A nanobody against a coil containing protein from unclassified Caudoviricetes

A tyrosine on one of the target's helices lay within reach of both CDR2 and CDR3 of the starting nanobody, with a hydrophobic patch to one side and acidic residues to the other. The target was a coil containing protein from unclassified Caudoviricetes, possibly just one domain of it.

Target sequence: MKVTAITKKHQKNVNAFVAWNAKYDALVDQDKEETRAGENAYAKALDYWCELPKREQANIAKQIPNVKGCY

Starting nanobody: QVQLVESGGGLVQAGGSLRLSCAASGRTFDVVLYAWFRQAPGKEREFVAAVMDFLRGQYADSVKGRFTISRDNAKNTVFLQMNSLKPEDTAVYYCAASERPSRKVREEVFAYWGQGTQVTVSS

Structure prediction before any mutation:
Amino acid sequence: MKVTAITKKHQKNVNAFVAWNAKYDALVDQDKEETRAGENAYAKALDYWCELPKREQANIAKQIPNVKGCY
Amino acid sequence: QVQLVESGGGLVQAGGSLRLSCAASGRTFDVVLYAWFRQAPGKEREFVAAVMDFLRGQYADSVKGRFTISRDNAKNTVFLQMNSLKPEDTAVYYCAASERPSRKVREEVFAYWGQGTQVTVSS
Repeated sequence: MKVTAITKKHQKNVNAFVAWNAKYDALVDQDKEETRAGENAYAKALDYWCELPKREQANIAKQIPNVKGCY
Repeated sequence: QVQLVESGGGLVQAGGSLRLSCAASGRTFDVVLYAWFRQAPGKEREFVAAVMDFLRGQYADSVKGRFTISRDNAKNTVFLQMNSLKPEDTAVYYCAASERPSRKVREEVFAYWGQGTQVTVSS
């Protein structure tokens, strides 16, 4: 899944969050979210999330259904 | 090492609203997942709602659209806003916490539990 950043300079961090969140989702589907791999994927997604400004976080949330945003 | 204390329960008429609070204390820095469960008399405890950092809240089908889980990180407090209450929502409501992320929220995931708060909805 691809999400276009609001500001080009954030595109790499947006891509990283989307990729790690997708990996976490795939591990959930395999019943592996409670393994080291699942915990690492969640932690990585959170790290990239925290590096993004709130406007970029809200933009991601509009395009990924299970991510919370400004509502 | 994490203590959870629920409050906000009580008696309310059908159609009414209540807001439950869960105050977390102790080593709360490591907690990543909070949830509410409920248990009616003679029934098994069931999942109600759960929340993690950037993920939308998860809800049991029976409460979707009526209940909202939220988190105040500054106060280590989790809330359950309960609207349009029905007699079948009558139960003891428990707050639960886990240091491990999980989107398949089951009782076994949670290491820490509160003592519960009674919610009674009269018709």

That tyrosine was Tyr42, with numbering sequential along each chain. All the structures and effects described here were computed, not measured. Each variant was made from, and compared with, the best design up to that point, the baseline.

The first variant combined F54T and L55S in CDR2. The binder's Phe54 had nestled among the target's Phe17, Tyr42, Ala45, Leu46 and Trp49, with a backbone hydrogen bond to Lys68, while Leu55 rested on target Asn66. The pair was a probable impairment, and a large one. The complex could not be modelled reliably, perhaps because small polar side chains left the hydrophobic patch uncovered.

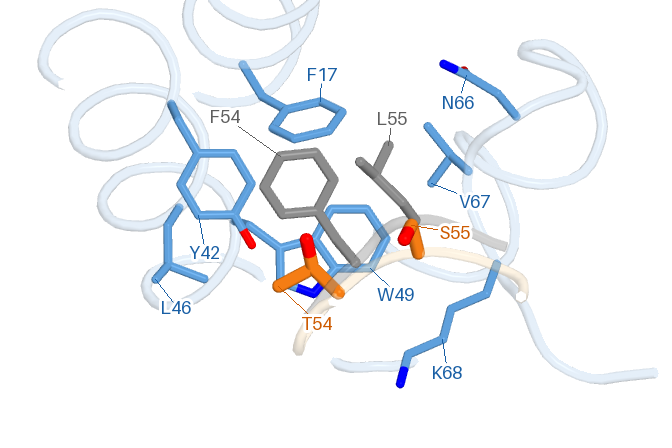
F54T and L55S laid onto the baseline's pose near target Phe17, Tyr42, Trp49 and Asn66, with old side chains gray, new ones orange and target residues blue. The close-ups each come from a single predicted structure, whose polar contacts are dashed; the text follows the consensus of the predictions, so the two can differ.

Next came D53P with S102T. Asp53 had hydrogen-bonded to target Tyr42 through both backbone and side chain and touched Leu46; Ser102, in CDR3, had hydrogen-bonded to target Glu33 and Glu34. Predicted binding worsened. No dependable pose emerged, and the two effects could not be separated.

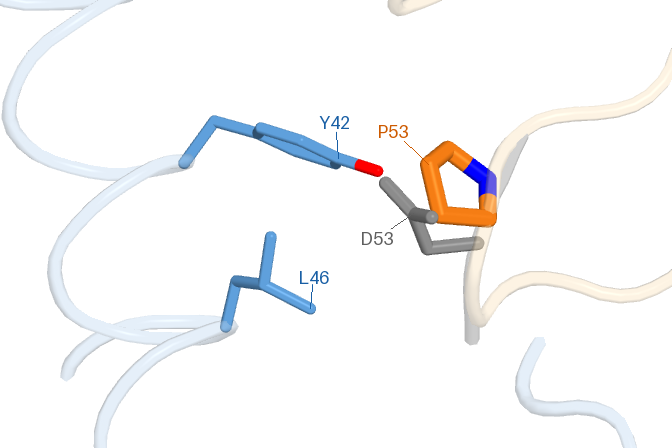
D53P laid onto the baseline's pose beside target Tyr42 and Leu46.

D53G removed the same aspartate, alongside K104I. Lys104 had formed a salt bridge with target Asp31, and had both touched and hydrogen-bonded to Val28 and Glu33. Together they were a predicted loss for binding. Placement was again uncertain; a looser CDR2 or the missing charge beside an acidic loop could have been responsible.

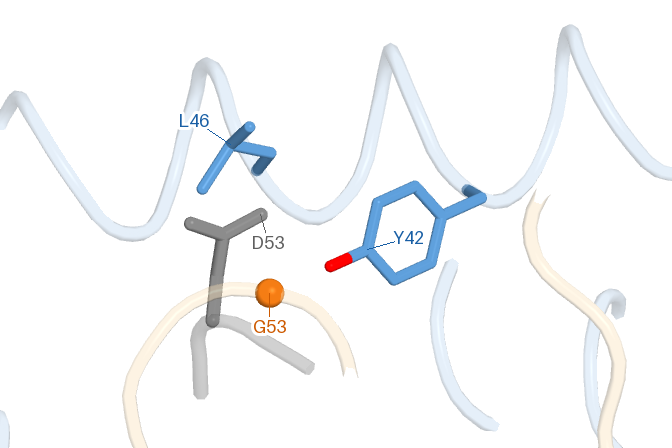
D53G laid onto the baseline's pose beside target Tyr42 and Leu46.

G57P replaced a CDR2 glycine that had no consistent contact with the target. It pushed predicted binding upward and joined the baseline. Pro57 leaned on target Lys68 and the binder's Arg71 reached target Tyr71, although Ser102 gave up its hydrogen bonds. Proline restricts the backbone, so it may have steadied the loop as well as adding contact.

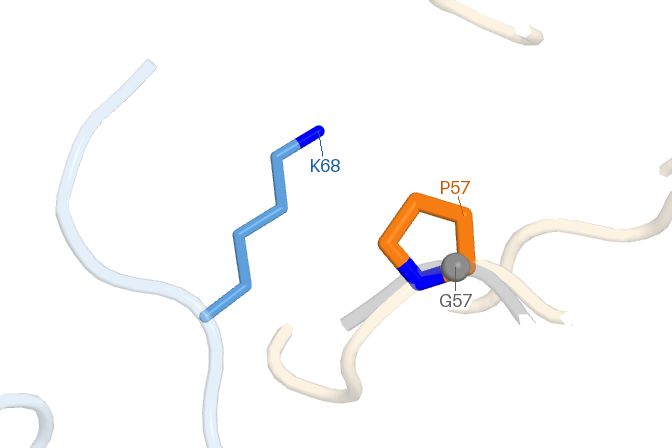
G57P beside target Lys68.

D53P was then tried alone. In this baseline the backbone of Asp53 hydrogen-bonded to target Tyr42 and Tyr71, and the residue still touched Leu46. The variant looked like a far worse binder in the prediction. It had no trustworthy pose, suggesting that the loop as it then stood accommodated this proline poorly.

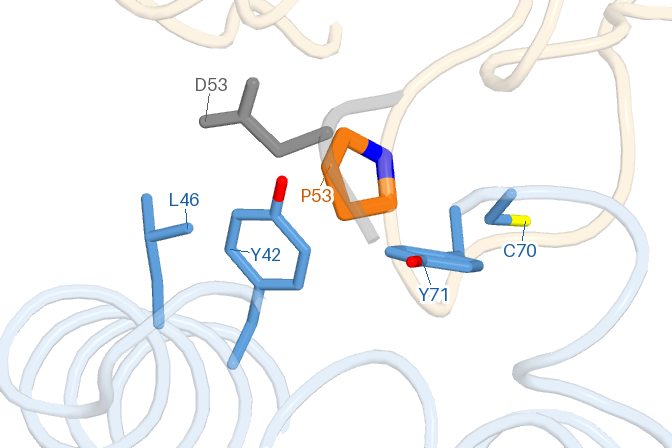
D53P near target Tyr42, Leu46 and Tyr71.

R103L replaced a CDR3 arginine that lay against target Val28 and made a backbone hydrogen bond to Glu33. This was a probable severe impairment, with no convincing placement on the target. Leucine might have covered a valine well enough, so arginine's reach or its charge near an acidic surface probably mattered.

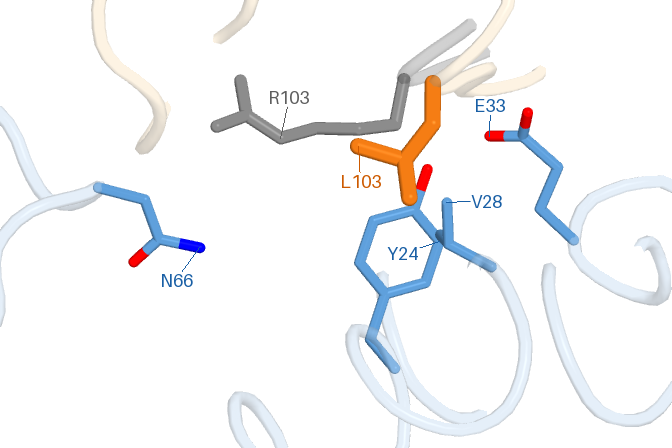
R103L laid onto the baseline's pose near target Tyr24, Val28 and Glu33.

R106H changed the arginine that formed a salt bridge with target Glu34. Modelled binding worsened. His106 made no lasting contact, and although Ser102 picked up Glu34, the binder's Lys104 left Val28 and its Arg71 left Tyr71. A shorter, mostly neutral histidine was presumably a poor partner for the glutamate.

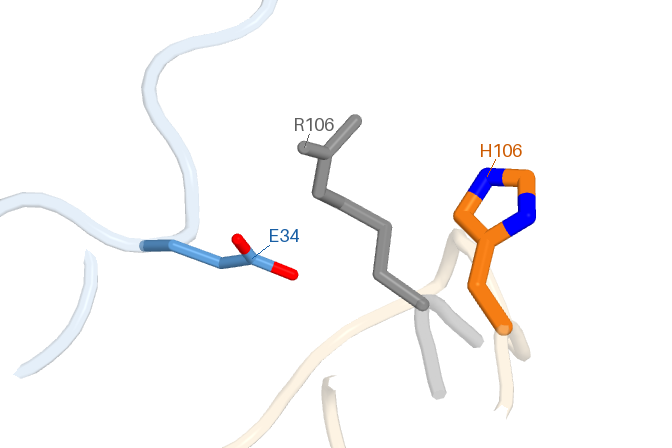
R106H near target Glu34.

F54L put leucine in place of the ring seated among target Phe17, Tyr42, Ala45, Leu46 and Trp49. It was a heavy predicted loss for binding, and the pose became unreliable. Being hydrophobic was apparently not enough, perhaps because leucine lacks the broad, flat face that suits aromatic neighbours.

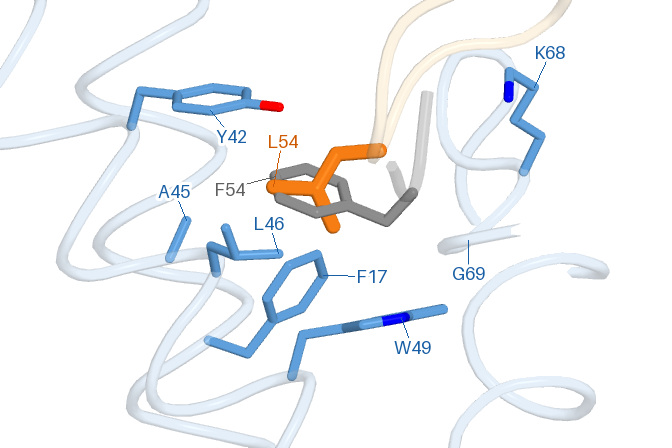
F54L among target Phe17, Tyr42, Leu46 and Trp49.

F29S and R56I came together. Phe29, in CDR1, had no regular target contact; Arg56 had hydrogen-bonded to the backbone of target Pro65, lain against Asn66 and paired backbones with it. The combination moved computed binding upward, and both replacements were kept. Ser29 remained clear of the target, while Ile56 preserved the backbone pairing and covered Asn66, Val67 and Lys68. A branched hydrophobic residue may suit this extended stretch better than a positive charge near a lysine, but its contribution was never isolated.

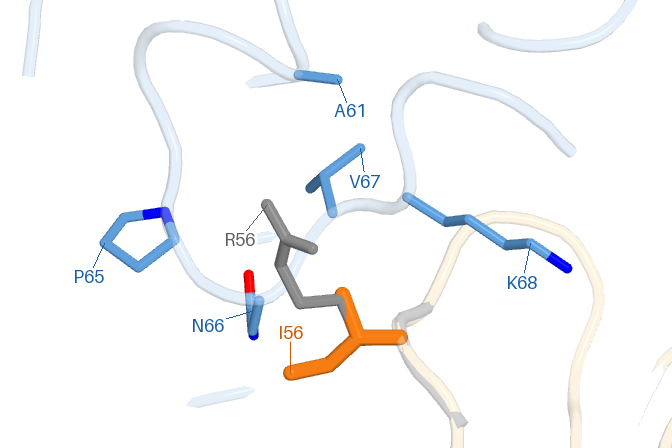
R56I along target Pro65, Asn66, Val67 and Lys68.

P101E replaced the CDR3 proline that sat against target Tyr24, Glu39 and Tyr42. The variant looked like a much poorer binder in the model and could not be placed with confidence. It likely suffered both from losing a compact ring next to the tyrosines and from bringing a negative charge toward Glu39.

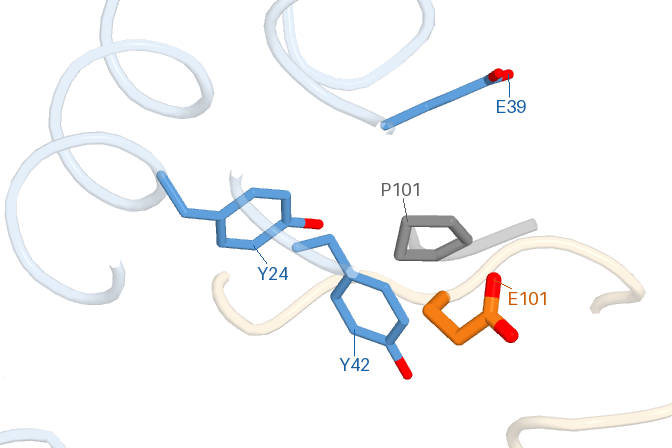
P101E near target Tyr24, Glu39 and Tyr42.

R100F was paired with S102V. Arg100 had formed a salt bridge with target Glu39 and a hydrogen bond to the backbone of Glu34, whereas Ser102 only grazed Tyr24, Glu33 and Glu34. The result was a probable major impairment. Phe100 touched Glu39 and Val102 touched Glu34, but neither made a polar bond, and the binder's Lys104 lost Val28. Covering carboxylates with nonpolar groups probably cost more than the contact repaid.

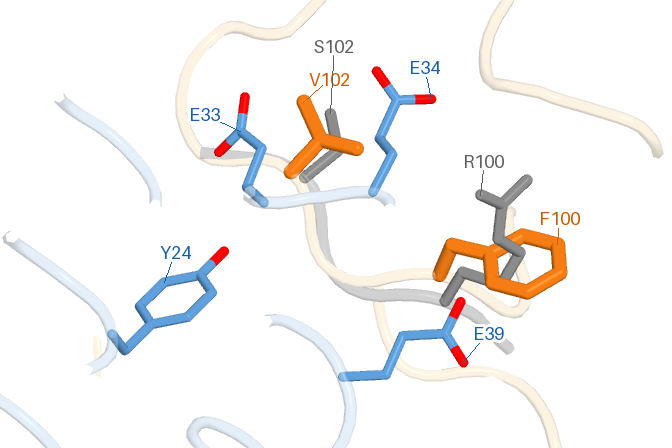
R100F and S102V near target Glu33, Glu34 and Glu39.

F54W enlarged the ring in the target's hydrophobic patch around Phe17 and Trp49. Predicted binding worsened. Trp54 kept the old contacts, reached Val67 and hydrogen-bonded to Asn21, but the neighbouring Asp53 lost its backbone hydrogen bond to target Tyr42. The bulkier ring may have nudged CDR2 out of position.

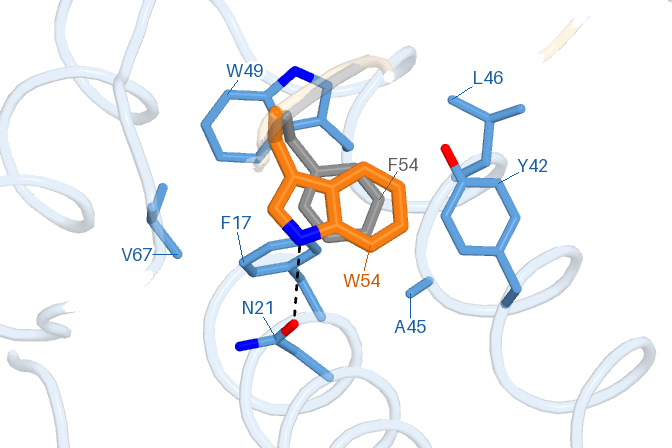
F54W among target Phe17, Asn21, Tyr42, Trp49 and Val67.

D53P returned, now in a baseline carrying Ser29 and Ile56, where Asp53 hydrogen-bonded to target Tyr42 through backbone and side chain and touched Leu46. It was a large predicted gain for binding and was carried forward. Pro53 kept the backbone bond and lay against target Leu46 and Tyr71, while Pro101 lost Tyr24. Only F29S and R56I distinguished this from the earlier attempt with D53P alone. Perhaps Ile56 seated the loop so that a rigid, nonpolar ring now fitted, though the contacts did not establish that.

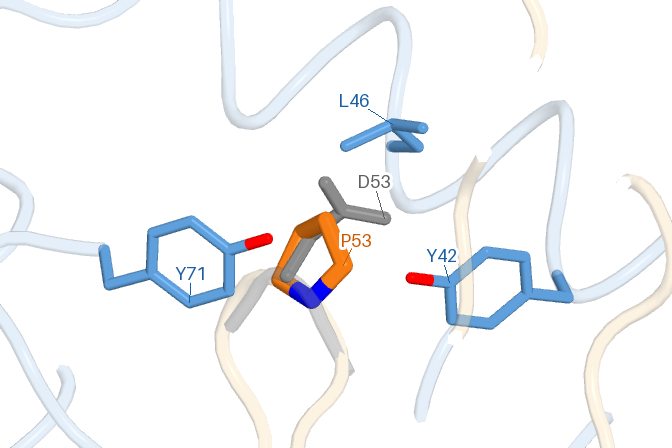
D53P against target Tyr42, Leu46 and Tyr71.

F54W was retried next to the new proline, with Phe54 still in the same hydrophobic patch. It drove modelled binding sharply downward. Trp54 again added target Asn21 and Val67, and again residue 53 lost its backbone bond to Tyr42; Arg100 and Pro101 also fitted less closely against target Glu39. The repetition supported the idea that tryptophan gained contacts at its neighbours' expense.

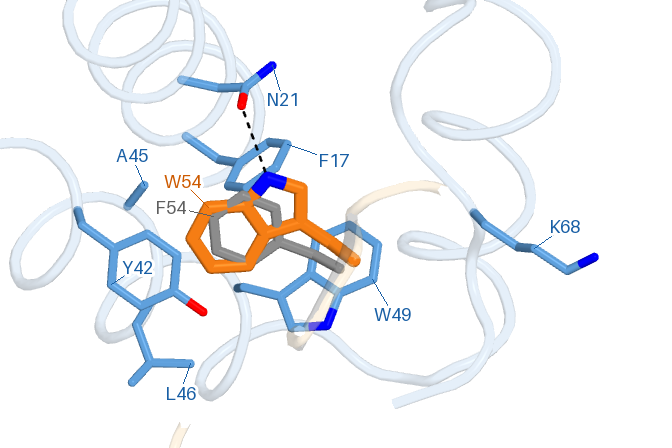
F54W among target Phe17, Asn21, Tyr42 and Trp49.

V105L altered a CDR3 residue with no persistent target contact. The variant was predicted to be a better binder and became the baseline. Leu105 also stayed off the target, but Ser102 hydrogen-bonded to Glu34 and Lys104 settled against Glu33, while Lys104 left Val28 and Arg103 lost its salt bridge to Asp25. The effect was presumably indirect, through loop shape, since this exchange of contacts did not clearly explain it.

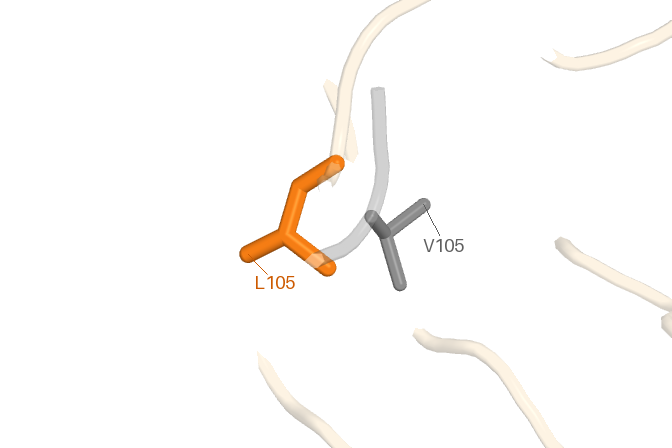
V105L, with no target residue close enough to be drawn.

L55W and P57L followed. Leu55 now lay among target Tyr24, Tyr42 and Asn66, and Pro57 just brushed Lys68. The pair was a probable large impairment. No reliable pose was found, and either added bulk or the loss of proline's restraint could have unsettled CDR2.

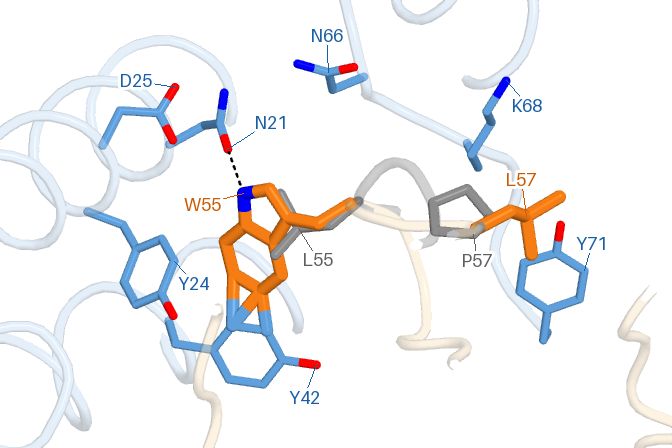
L55W and P57L near target Tyr24, Tyr42, Asn66 and Lys68.

L55W was then made by itself, replacing the leucine between those same target tyrosines and Asn66. Computed binding worsened greatly, even with Pro57 intact. Trp55 left both tyrosines and only skimmed Asn66 and Lys68; in CDR3, Arg103 gained target Tyr24 and Asp25, but Arg106 lost Glu34. The indole was probably too large for leucine's niche.

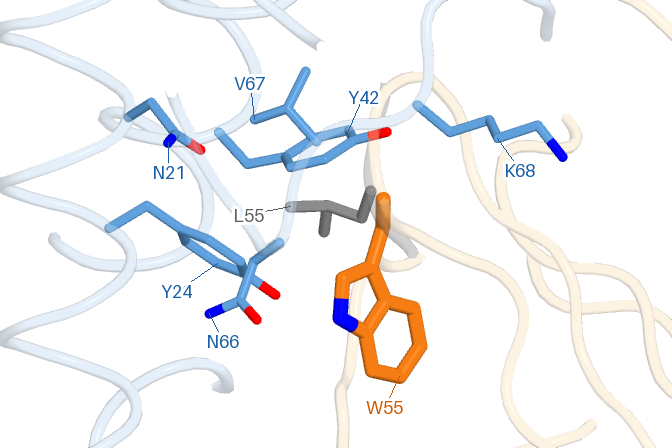
L55W near target Tyr24, Tyr42, Asn66 and Lys68.

F54L reappeared with S102Q. Phe54 still occupied the hydrophobic patch, and Ser102 touched and hydrogen-bonded to target Glu34. This was a large predicted loss for binding. Leu54 reached the same partners as phenylalanine and Gln102 kept the hydrogen bond, but Leu55 lost target Asn66 and Lys104 its salt bridge to Glu33. Given the earlier F54L result, a poorly filled patch was plausible, though glutamine may have contributed.

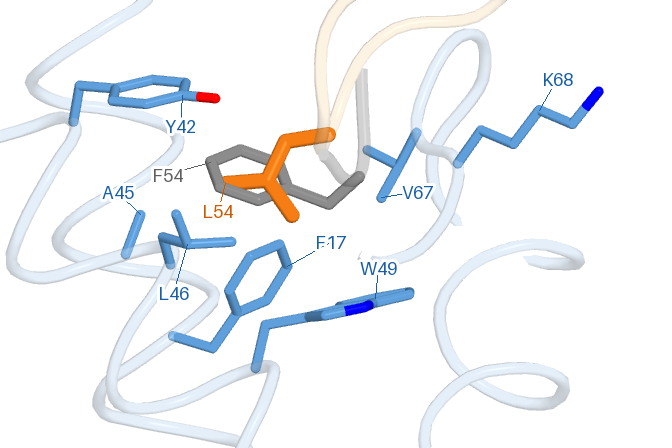
F54L among target Phe17, Tyr42, Leu46 and Trp49.

M52F replaced a CDR2 methionine resting on target Tyr42. It sent predicted binding steeply downward. Phe52 made only glancing contact with target Tyr42, Cys70 and Tyr71, while Pro53 lost its bond to Tyr42 and Leu55 lost Asn66. A rigid ring probably could not follow the surface as methionine had.

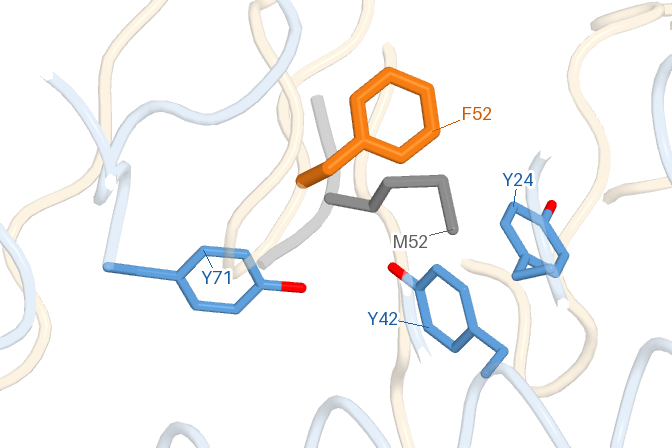
M52F near target Tyr24, Tyr42 and Tyr71.

The best design overall was the V105L variant, which also carried F29S, D53P, R56I and G57P. It was predicted to bind far better than the starting nanobody, with a confidently modelled interface.

Final nanobody: QVQLVESGGGLVQAGGSLRLSCAASGRTSDVVLYAWFRQAPGKEREFVAAVMPFLIPQYADSVKGRFTISRDNAKNTVFLQMNSLKPEDTAVYYCAASERPSRKLREEVFAYWGQGTQVTVSS

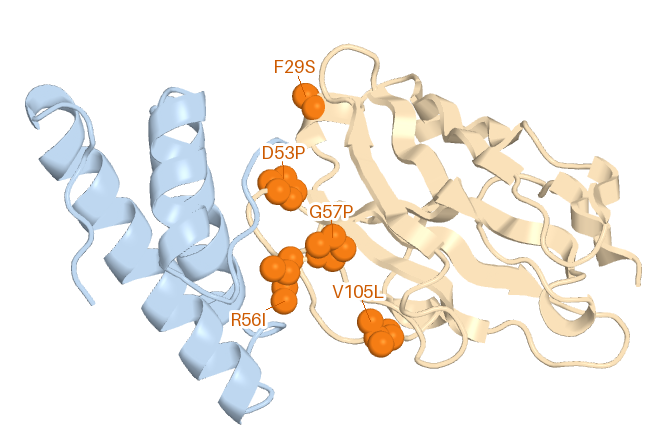
The whole final complex, with the target pale blue, the binder pale orange and the side chains that differ from the start as orange spheres.

The predictions favored a closely fitted, hydrophobic CDR2. Binder position 54 did best as phenylalanine in the patch formed by target Phe17, Tyr42, Ala45, Leu46 and Trp49, with both smaller and larger side chains faring worse. Flexible methionine at 52 and leucine at 55 suited Tyr42 better than the aromatic rings tried there. Isoleucine at 56, introduced with Ser29, lay along target Asn66 and Val67, and proline helped at 57. Proline at 53 was favored only once Ser29 and Ile56 were present.

In CDR3, the predictions favored a compact proline at 101 and positive or polar groups facing the target's acids: Arg100 at Glu39, Ser102 and Arg106 at Glu34, and Lys104 at Asp31 and Glu33. They also favored keeping Arg103 over Val28, with leucine at 105 away from the interface. They argued against trading these charges for hydrophobic residues, placing an acid beside Glu39, or adding bulk that broke the backbone bond from position 53 to target Tyr42.